# Changes to a minibinder against enterobactin synthase component D

The target was enterobactin synthase component D from a Deltaproteobacteria bacterium.

Target sequence: MAGLGLKKEIKGVGIDLESFSRSVDFKIRRHVCVDSELEWLESLPTKQANRALRIIFSAKESIFKCIYPGTKTYLTFKDAAVSVNETEKNFKFIIFKSFPGIIQQGFPHGGRYSEMDKMLLTSVYI

Starting binder sequence: FEDEMFEAVEDFFKKFGKPISFNAYFDENGEFVVEIFGDLTPEQRKAAEEIAERFREIFKKYFLQ

Computed backbone of the complex, before any changes:
């Protein structure tokens, strides 16, 4: 499967690997999630909500790694909003700040995730 | 691209029974960097570094050709 269109215009890549082996402290959702994400977590049973929080966390780590070299700015978790599609195992995201030449506020981008035994891998490129 | 990277991570987990942690990104010079984290034995770290080299090769394959 070749990604020919991607070869010419990749401006950043971020990849993050997380482990599910221990329970995550669900209280961190207050630091990680924006309102739309919290609403999603609240709609889920407890175990699914913990899993969803891990996906959001890892996605945001990949987003930050993807854009940090070009922006030289450490974003907070509140600077991004992530929308997960569990059927396709991907996500969409927006950033609430603009960085000319890299990413514009509110413009939708995509990423993917994969779960394997007690591990979660997320990837983002722009 | 992502499929090949996910396969390499799965192979490590199957072989050693534990996950690895890593970051991959462009550095300030535009070079593709892979950083590996965790308490790994020398054998596990060597295998993880081989995965990092494979990531760099996959990146060149998809983004420089």
């Amino acid at each position: 499967m070749a990604g020919l269109g991607l070869k010419k215009e990749i401006k950043g890549v971020g990849i993050d690997l997380e482990s599910f082996s221990r329970s995550v402290d669900f209280k961190i959702r207050r630091h990680v999630c924006v309102d739309s994400e919290l609403e999603w977590l609240e709609s889920l049973p407890t175990k699914q909500a913990n899993r969803a929080l891990r996906i959001i966390f890892s996605a945001k780590e990949s987003i930050f790694k993807c854009i940090y070299p070009g922006t030289k700015t450490y974003l907070t978790f509140k600077d991004a909003a992530v929308s997960v599609n569990e059927t396709e195992k991907n996500f969409k995201f927006i950033i609430f700040k603009s960085f000319p030449g890299i990413i514009q506020q509110g413009f939708p981008h995509g990423g993917r995730y994969s779960e394997m035994d007690k591990m979660l891998l997320t990837s983002v490129y722009i | 691209f992502e499929d090949e990277m996910f396969e390499a991570v799965e192979d490590f987990f199957k072989k050693f029974g534990k996950p690895i942690s890593f970051n991959a990104y462009f550095d300030e010079n535009g070079e593709f960097v892979v950083e590996i984290f965790g308490d790994l034995t020398p054998e596990q770290r060597k295998a993880a570094e081989e995965i990092a080299e494979r990531f760099r090769e996959i990146f060149k394959k998809y983004f420089l050709q």

All structures and binding outcomes were computed predictions, not measurements.

## 1. S21→T

For the S21→T variant, the predicted strength of binding persisted. In the binder's first strand, S21 only grazed target L17. The threonine variant could not be placed reliably, so the role of its extra methyl group was unclear. The starting design remained the reference.

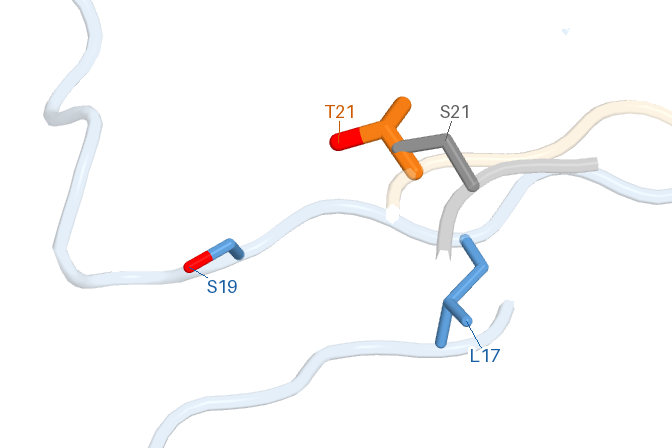
S21→T beside target L17 and S19, with the old side chain gray, the new one orange and target residues blue. In every panel, a dashed line is a polar contact in that particular model; the description keeps to bonds found in a majority of the models.

## 2. Y25→M

Modeled next was Y25→M, which appeared to leave binding unaffected. The first-strand tyrosine had brushed target V13 and K65, whereas methionine rested against K65 and P69. Binder E2 also traded packing against target R112 for a hydrogen bond to target Y125. Closer local contact brought no net advantage, and the change was dropped.

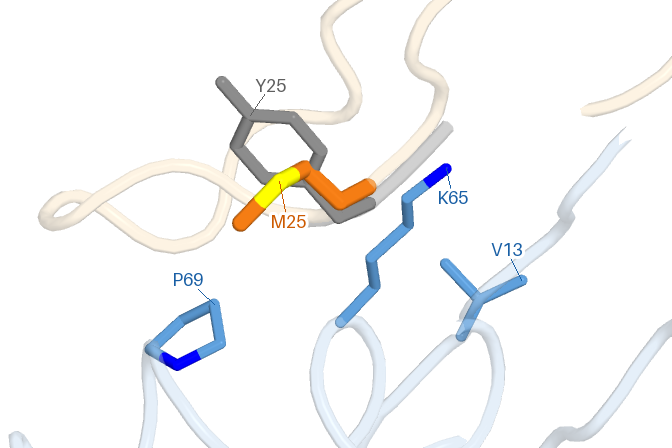
Y25→M with target V13, K65 and P69.

## 3. D27→N + F63→L

The D27→N + F63→L changes compromised predicted affinity. First-strand D27 had scarcely reached target P69, while F63, in the second helix, lay against target I10. The smaller leucine may have covered I10 less well, but no dependable complex emerged and neither change was tested alone. The reference stood.

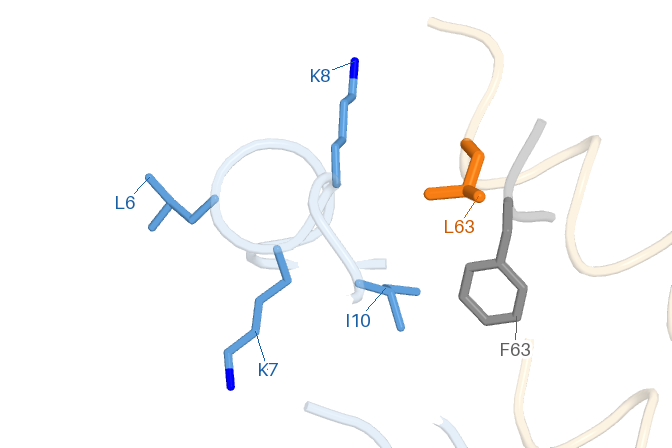
F63→L with target L6, K7, K8 and I10.

## 4. E10→R

For the E10→R variant, the predicted strength of binding grew. Like the glutamate it replaced in the first helix, arginine lay against target M116, but it added a salt bridge to target D117. Offering that acid an opposite charge probably explained the gain, which came despite a lost hydrogen bond between binder N23 and target K65. This variant became the reference.

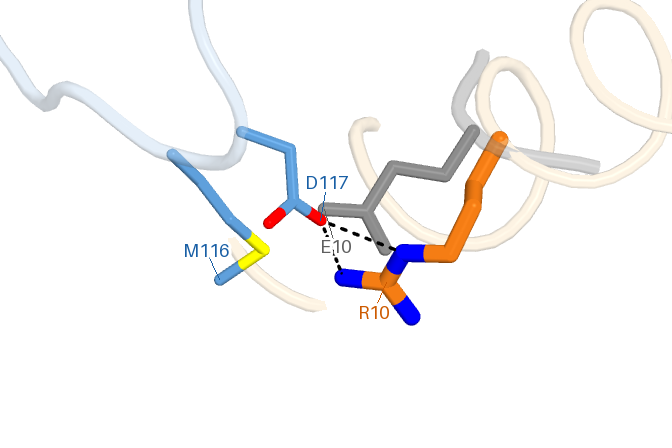
E10→R with target M116 and D117, the old binder superimposed on the new pose.

## 5. V9→I + F63→E

When modeled, V9→I + F63→E appeared to impair binding. First-helix V9 had touched target L17 and M119, and binder F63 had covered target I10 and Y125. The variant's placement was uncertain. Isoleucine may have crowded its site, or glutamate may have been ill suited to a nonpolar surface. Both variants lacking F63 had fared worse, although each carried a second change. The pair was discarded.

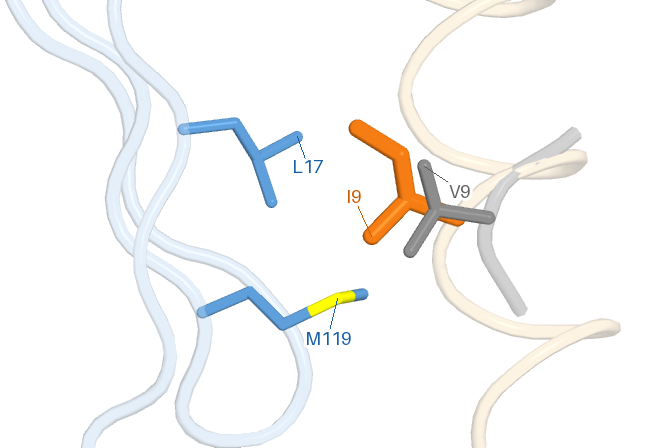
V9→I with target L17 and M119, the variant superimposed on the earlier pose.

## 6. L64→G

The L64→G change spared predicted affinity. Near the binder's C terminus, L64 had leaned on target G5 and L6, while glycine held no lasting contact. That peripheral packing apparently contributed little. The reference kept its leucine.

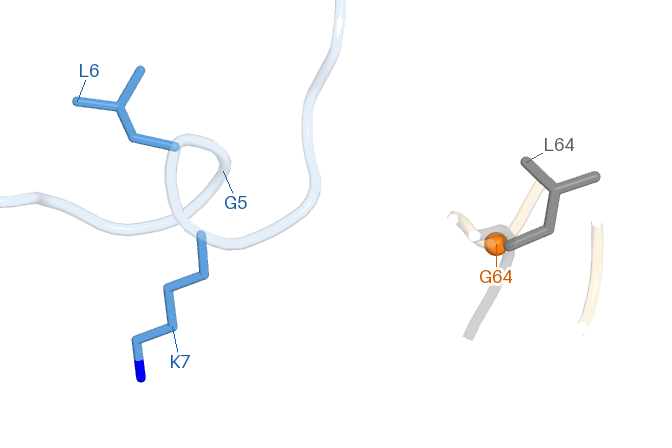
L64→G with target G5, L6 and K7.

## 7. N23→M

For the N23→M variant, the computed strength of binding grew. In the reference, this first-strand asparagine touched target K65 but no longer hydrogen-bonded to it. Methionine kept the contact and extended to target D16 and E61. Charged residues also present carbon surfaces, which a longer, flexible side chain plausibly covered better. The change was carried forward.

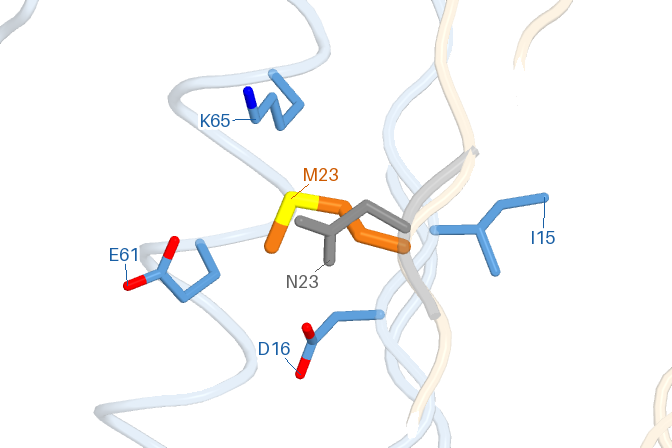
N23→M with target I15, D16, E61 and K65.

## 8. F32→Y + Y62→H

The modeled pair F32→Y + Y62→H appeared to leave binding much as it was. Second-strand F32 had lain against target V13, and second-helix Y62 had skimmed target G3 and L6. Neither replacement kept a stable contact. The binder moved, however, bringing its F13 onto target L17 and S19 as its F6 left L17. Gains and losses may have canceled, and the reference was retained.

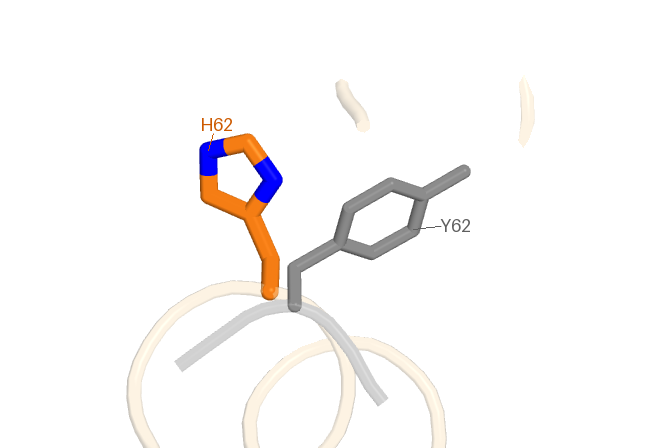
Y62→H, the old binder superimposed on the new pose, with no target residue near enough to show.

## 9. A24→I + F55→L

The A24→I + F55→L changes boosted predicted affinity. In the first strand, isoleucine preserved alanine's backbone hydrogen bond and packing with target I15. In the second helix, leucine reached target L17, where F55 had made no consistent contact. The hydrophobic face of the target strand was probably better fitted, although neither change could be credited alone. Both entered the reference.

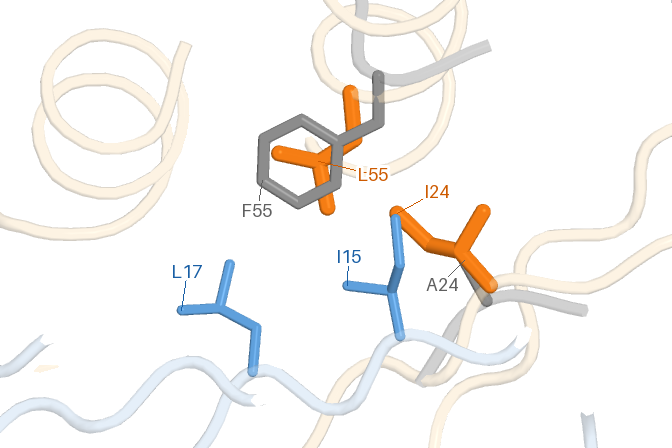
A24→I + F55→L with target I15 and L17.

## 10. F6→Y + F22→V

For the F6→Y + F22→V variant, the predicted strength of binding shrank sharply. First-helix F6 had nestled among target L17, S114, E115, M116, M119, L120 and L121. Tyrosine hydrogen-bonded to S114 and the nearby target backbone but lost touch with L17 and L120. In the first strand, V22 kept the backbone bond that F22 had made to target L17.

Burying a hydroxyl may have cost more than its bonds returned, or the smaller valine may have left the binder underpacked. Neither change was kept.

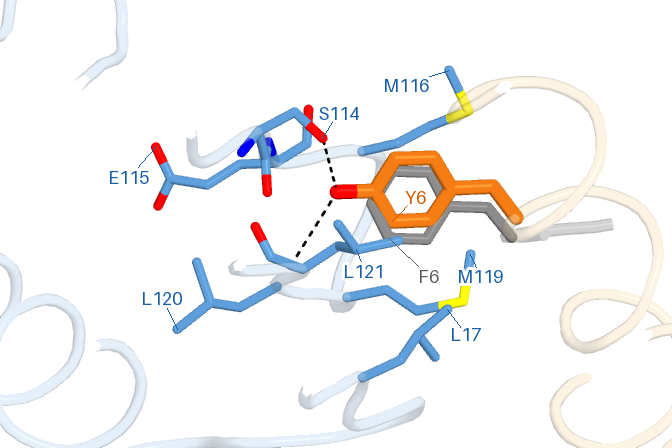
F6→Y with target L17, S114, E115, M116, M119, L120 and L121.

## 11. F22→W + G30→H

Modeled here was F22→W + G30→H, which appeared to impair binding severely. Binder F22 had paired with target L17 through its backbone, while second-strand G30 had no lasting target contact. No reliable complex was obtained. Tryptophan may have been too bulky, or the fold may have needed glycine's conformational freedom. The reference was unchanged.

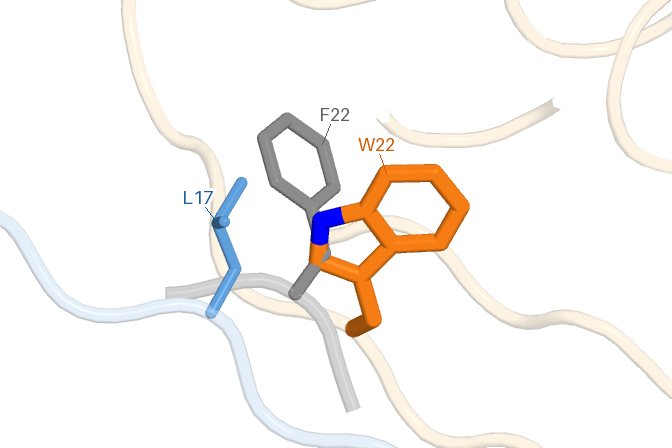
F22→W with target L17.

## 12. I20→L + E31→A

The I20→L + E31→A changes greatly compromised expected affinity. First-strand I20 had shared a backbone hydrogen bond with target S19, and second-strand E31 had not engaged the target. The variant's position could not be established. Leucine lacks the β-branching that favors strands, which may have mattered, although E31 could also have supported the fold. Both changes were dropped.

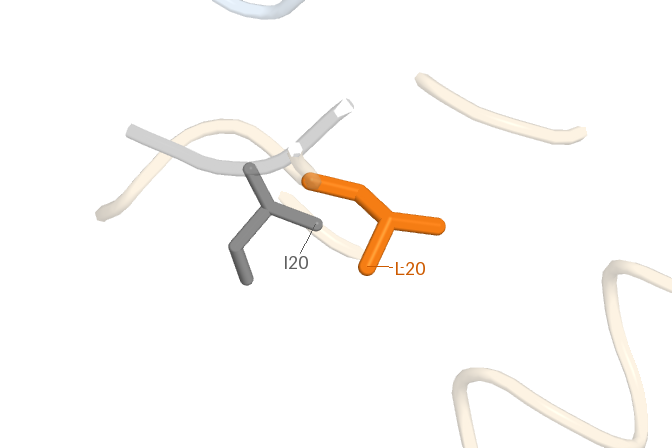
I20→L, the variant superimposed on the earlier pose, with no target residue near enough to show.

## 13. Q44→E

For the Q44→E variant, the predicted strength of binding shrank. Neither residue at this second-helix position held a target contact. The binder nevertheless settled differently, its E2 leaving target S114 and L121 to lie against R112 and Y125. The contacts did not explain the loss, and the reference kept Q44.

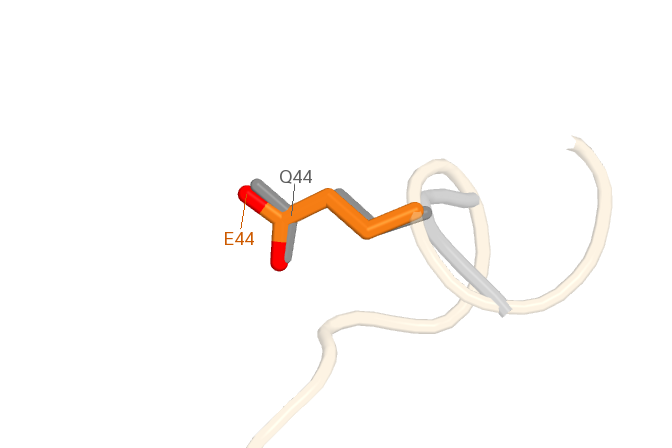
Q44→E, the old binder superimposed on the new pose, with no target residue in drawing range.

## 14. R10→E + E31→R

In the model, R10→E + E31→R appeared to weaken binding greatly. Binder R10 had formed a salt bridge with target D117 and touched target M119, whereas binder E31 had no steady partner on the target. The variant gave no trustworthy arrangement. Losing the charge pair was a likely contributor, consistent with variant 4, but an effect of E31→R could not be excluded. The pair was rejected.

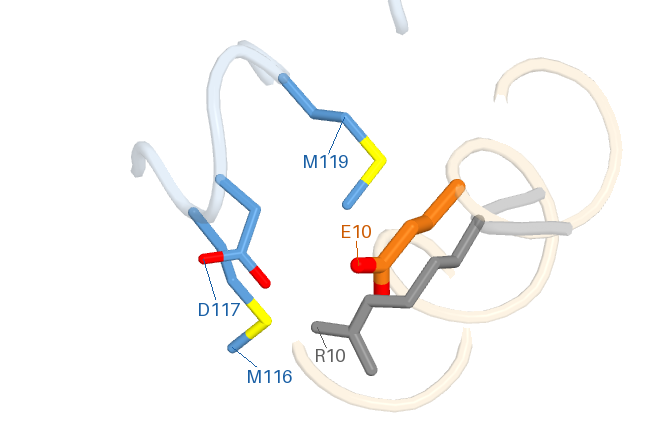
R10→E with target M116, D117 and M119, the variant superimposed on the earlier pose.

## 15. F6→S + M23→R

The F6→S + M23→R changes severely compromised predicted affinity. Binder F6 had filled the site around target M116, M119 and L121, and binder M23 had spanned target D16, E61 and K65. The new contacts could not be determined. Serine was probably too small and polar to replace the ring, while arginine faced a lysine as well as the acids. The reference stood.

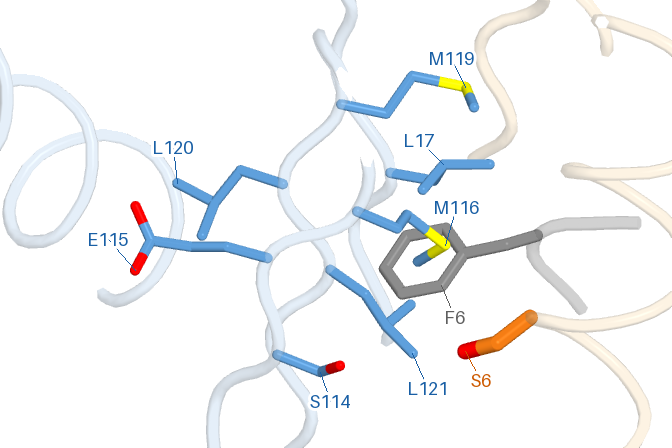
F6→S with target L17, S114, E115, M116, M119, L120 and L121.

## 16. I20→V + F59→M

For the I20→V + F59→M variant, the predicted strength of binding grew. Valine, β-branched unlike the leucine of variant 12, kept the backbone pairing with target S19 and added hydrogen bonding there. Second-helix M59 retained phenylalanine's contact with target I15 but not with V13.

Elsewhere, binder Y25 met target P69 and binder E28 formed a salt bridge with target K72, while binder F13 lost contacts. The benefit may have come from this wider readjustment. Both changes joined the reference.

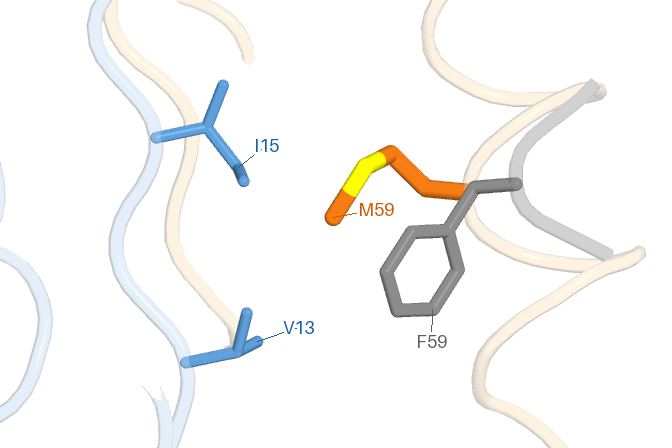
F59→M with target V13 and I15.

## 17. E2→M + M5→L

Modeled in this case was E2→M + M5→L, which appeared to enhance binding. In the first helix, M2 gave up glutamate's salt bridge to target R112 but lay across target R112, Y113, S114, L121, T122 and S123. Binder L5 touched target I15, whereas M5 had touched L17 and L121.

The binder also repositioned, with its first strand paired two residues along the target strand from its earlier register. Broad packing may have outweighed an exposed salt bridge, but the two changes and the movement could not be separated. This variant became the reference.

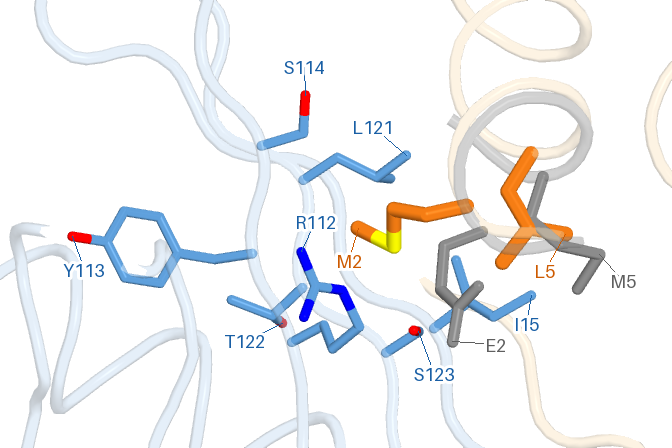
E2→M + M5→L with target I15, R112 to S114 and L121 to S123, the old binder superimposed on the new pose.

## 18. G17→W + P19→V

The G17→W + P19→V changes strongly compromised predicted affinity. In the loop before the first strand, G17 had grazed target S19 and R22, while tryptophan found no stable contact. Binder P19 had rested on target R22, while valine only brushed S19. The hydrogen bond from binder S21 to target K65 also disappeared. Glycine and proline may have shaped the entry into the strand, and the reference kept both.

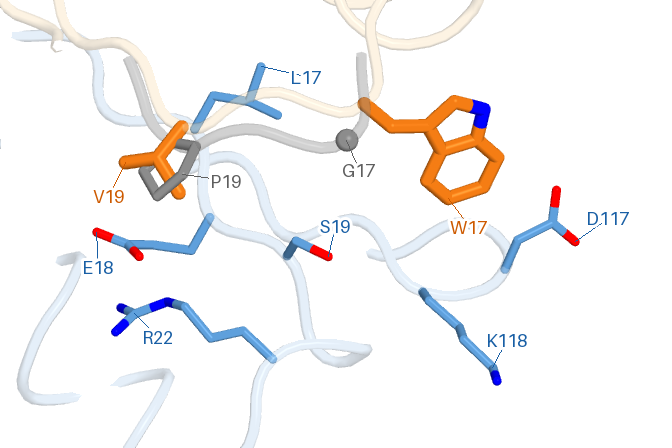
G17→W + P19→V with target L17, E18, S19, R22, D117 and K118.

## What the predictions favored

The best design was variant 17, predicted to bind far better than the start. It carried E2→M + M5→L + E10→R + I20→V + N23→M + A24→I + F55→L + F59→M.

Final binder sequence: FMDELFEAVRDFFKKFGKPVSFMIYFDENGEFVVEIFGDLTPEQRKAAEEIAERLREIMKKYFLQ

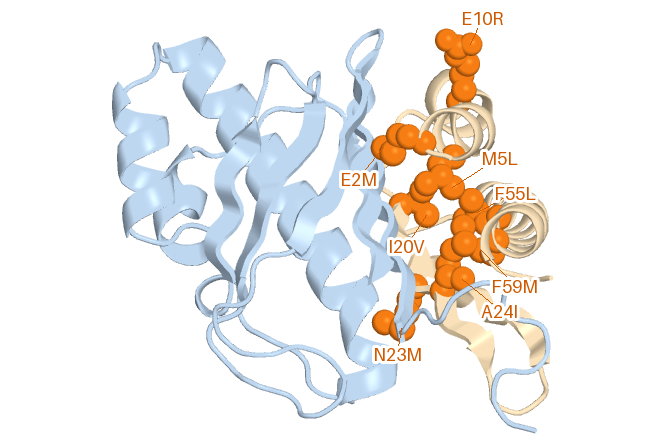
The final complex, with the target pale blue, the binder pale orange and side chains that differ from the start as orange spheres.

The predictions favored a binder that paired with a target strand and covered its hydrophobic face. Binder V20, F22 and I24 made backbone hydrogen bonds to target L17, I15 and V13, respectively, and the aliphatic side chains of binder L5, V9, L55 and M59 packed around the same residues.

On the neighboring target strands, around S114 and L121, the preferred binder offered a flexible nonpolar side chain at position 2 and phenylalanine at 6. Methionine was favored over asparagine at binder position 23, ending against target K65, Y68 and P69, while binder F63 supplied an aromatic ring for target I10 and Y125. Arginine was favored over glutamate at binder position 10, although its salt bridge to target D117 was absent from the final complex.

The changes to avoid were inferred mostly from pairs, so individual blame remained uncertain. The predictions disfavored polar replacements for binder F6, resizing F22, replacing F63, leucine at 20, glutamate at 10 or 44, and removing the glycine and proline that led into the pairing strand.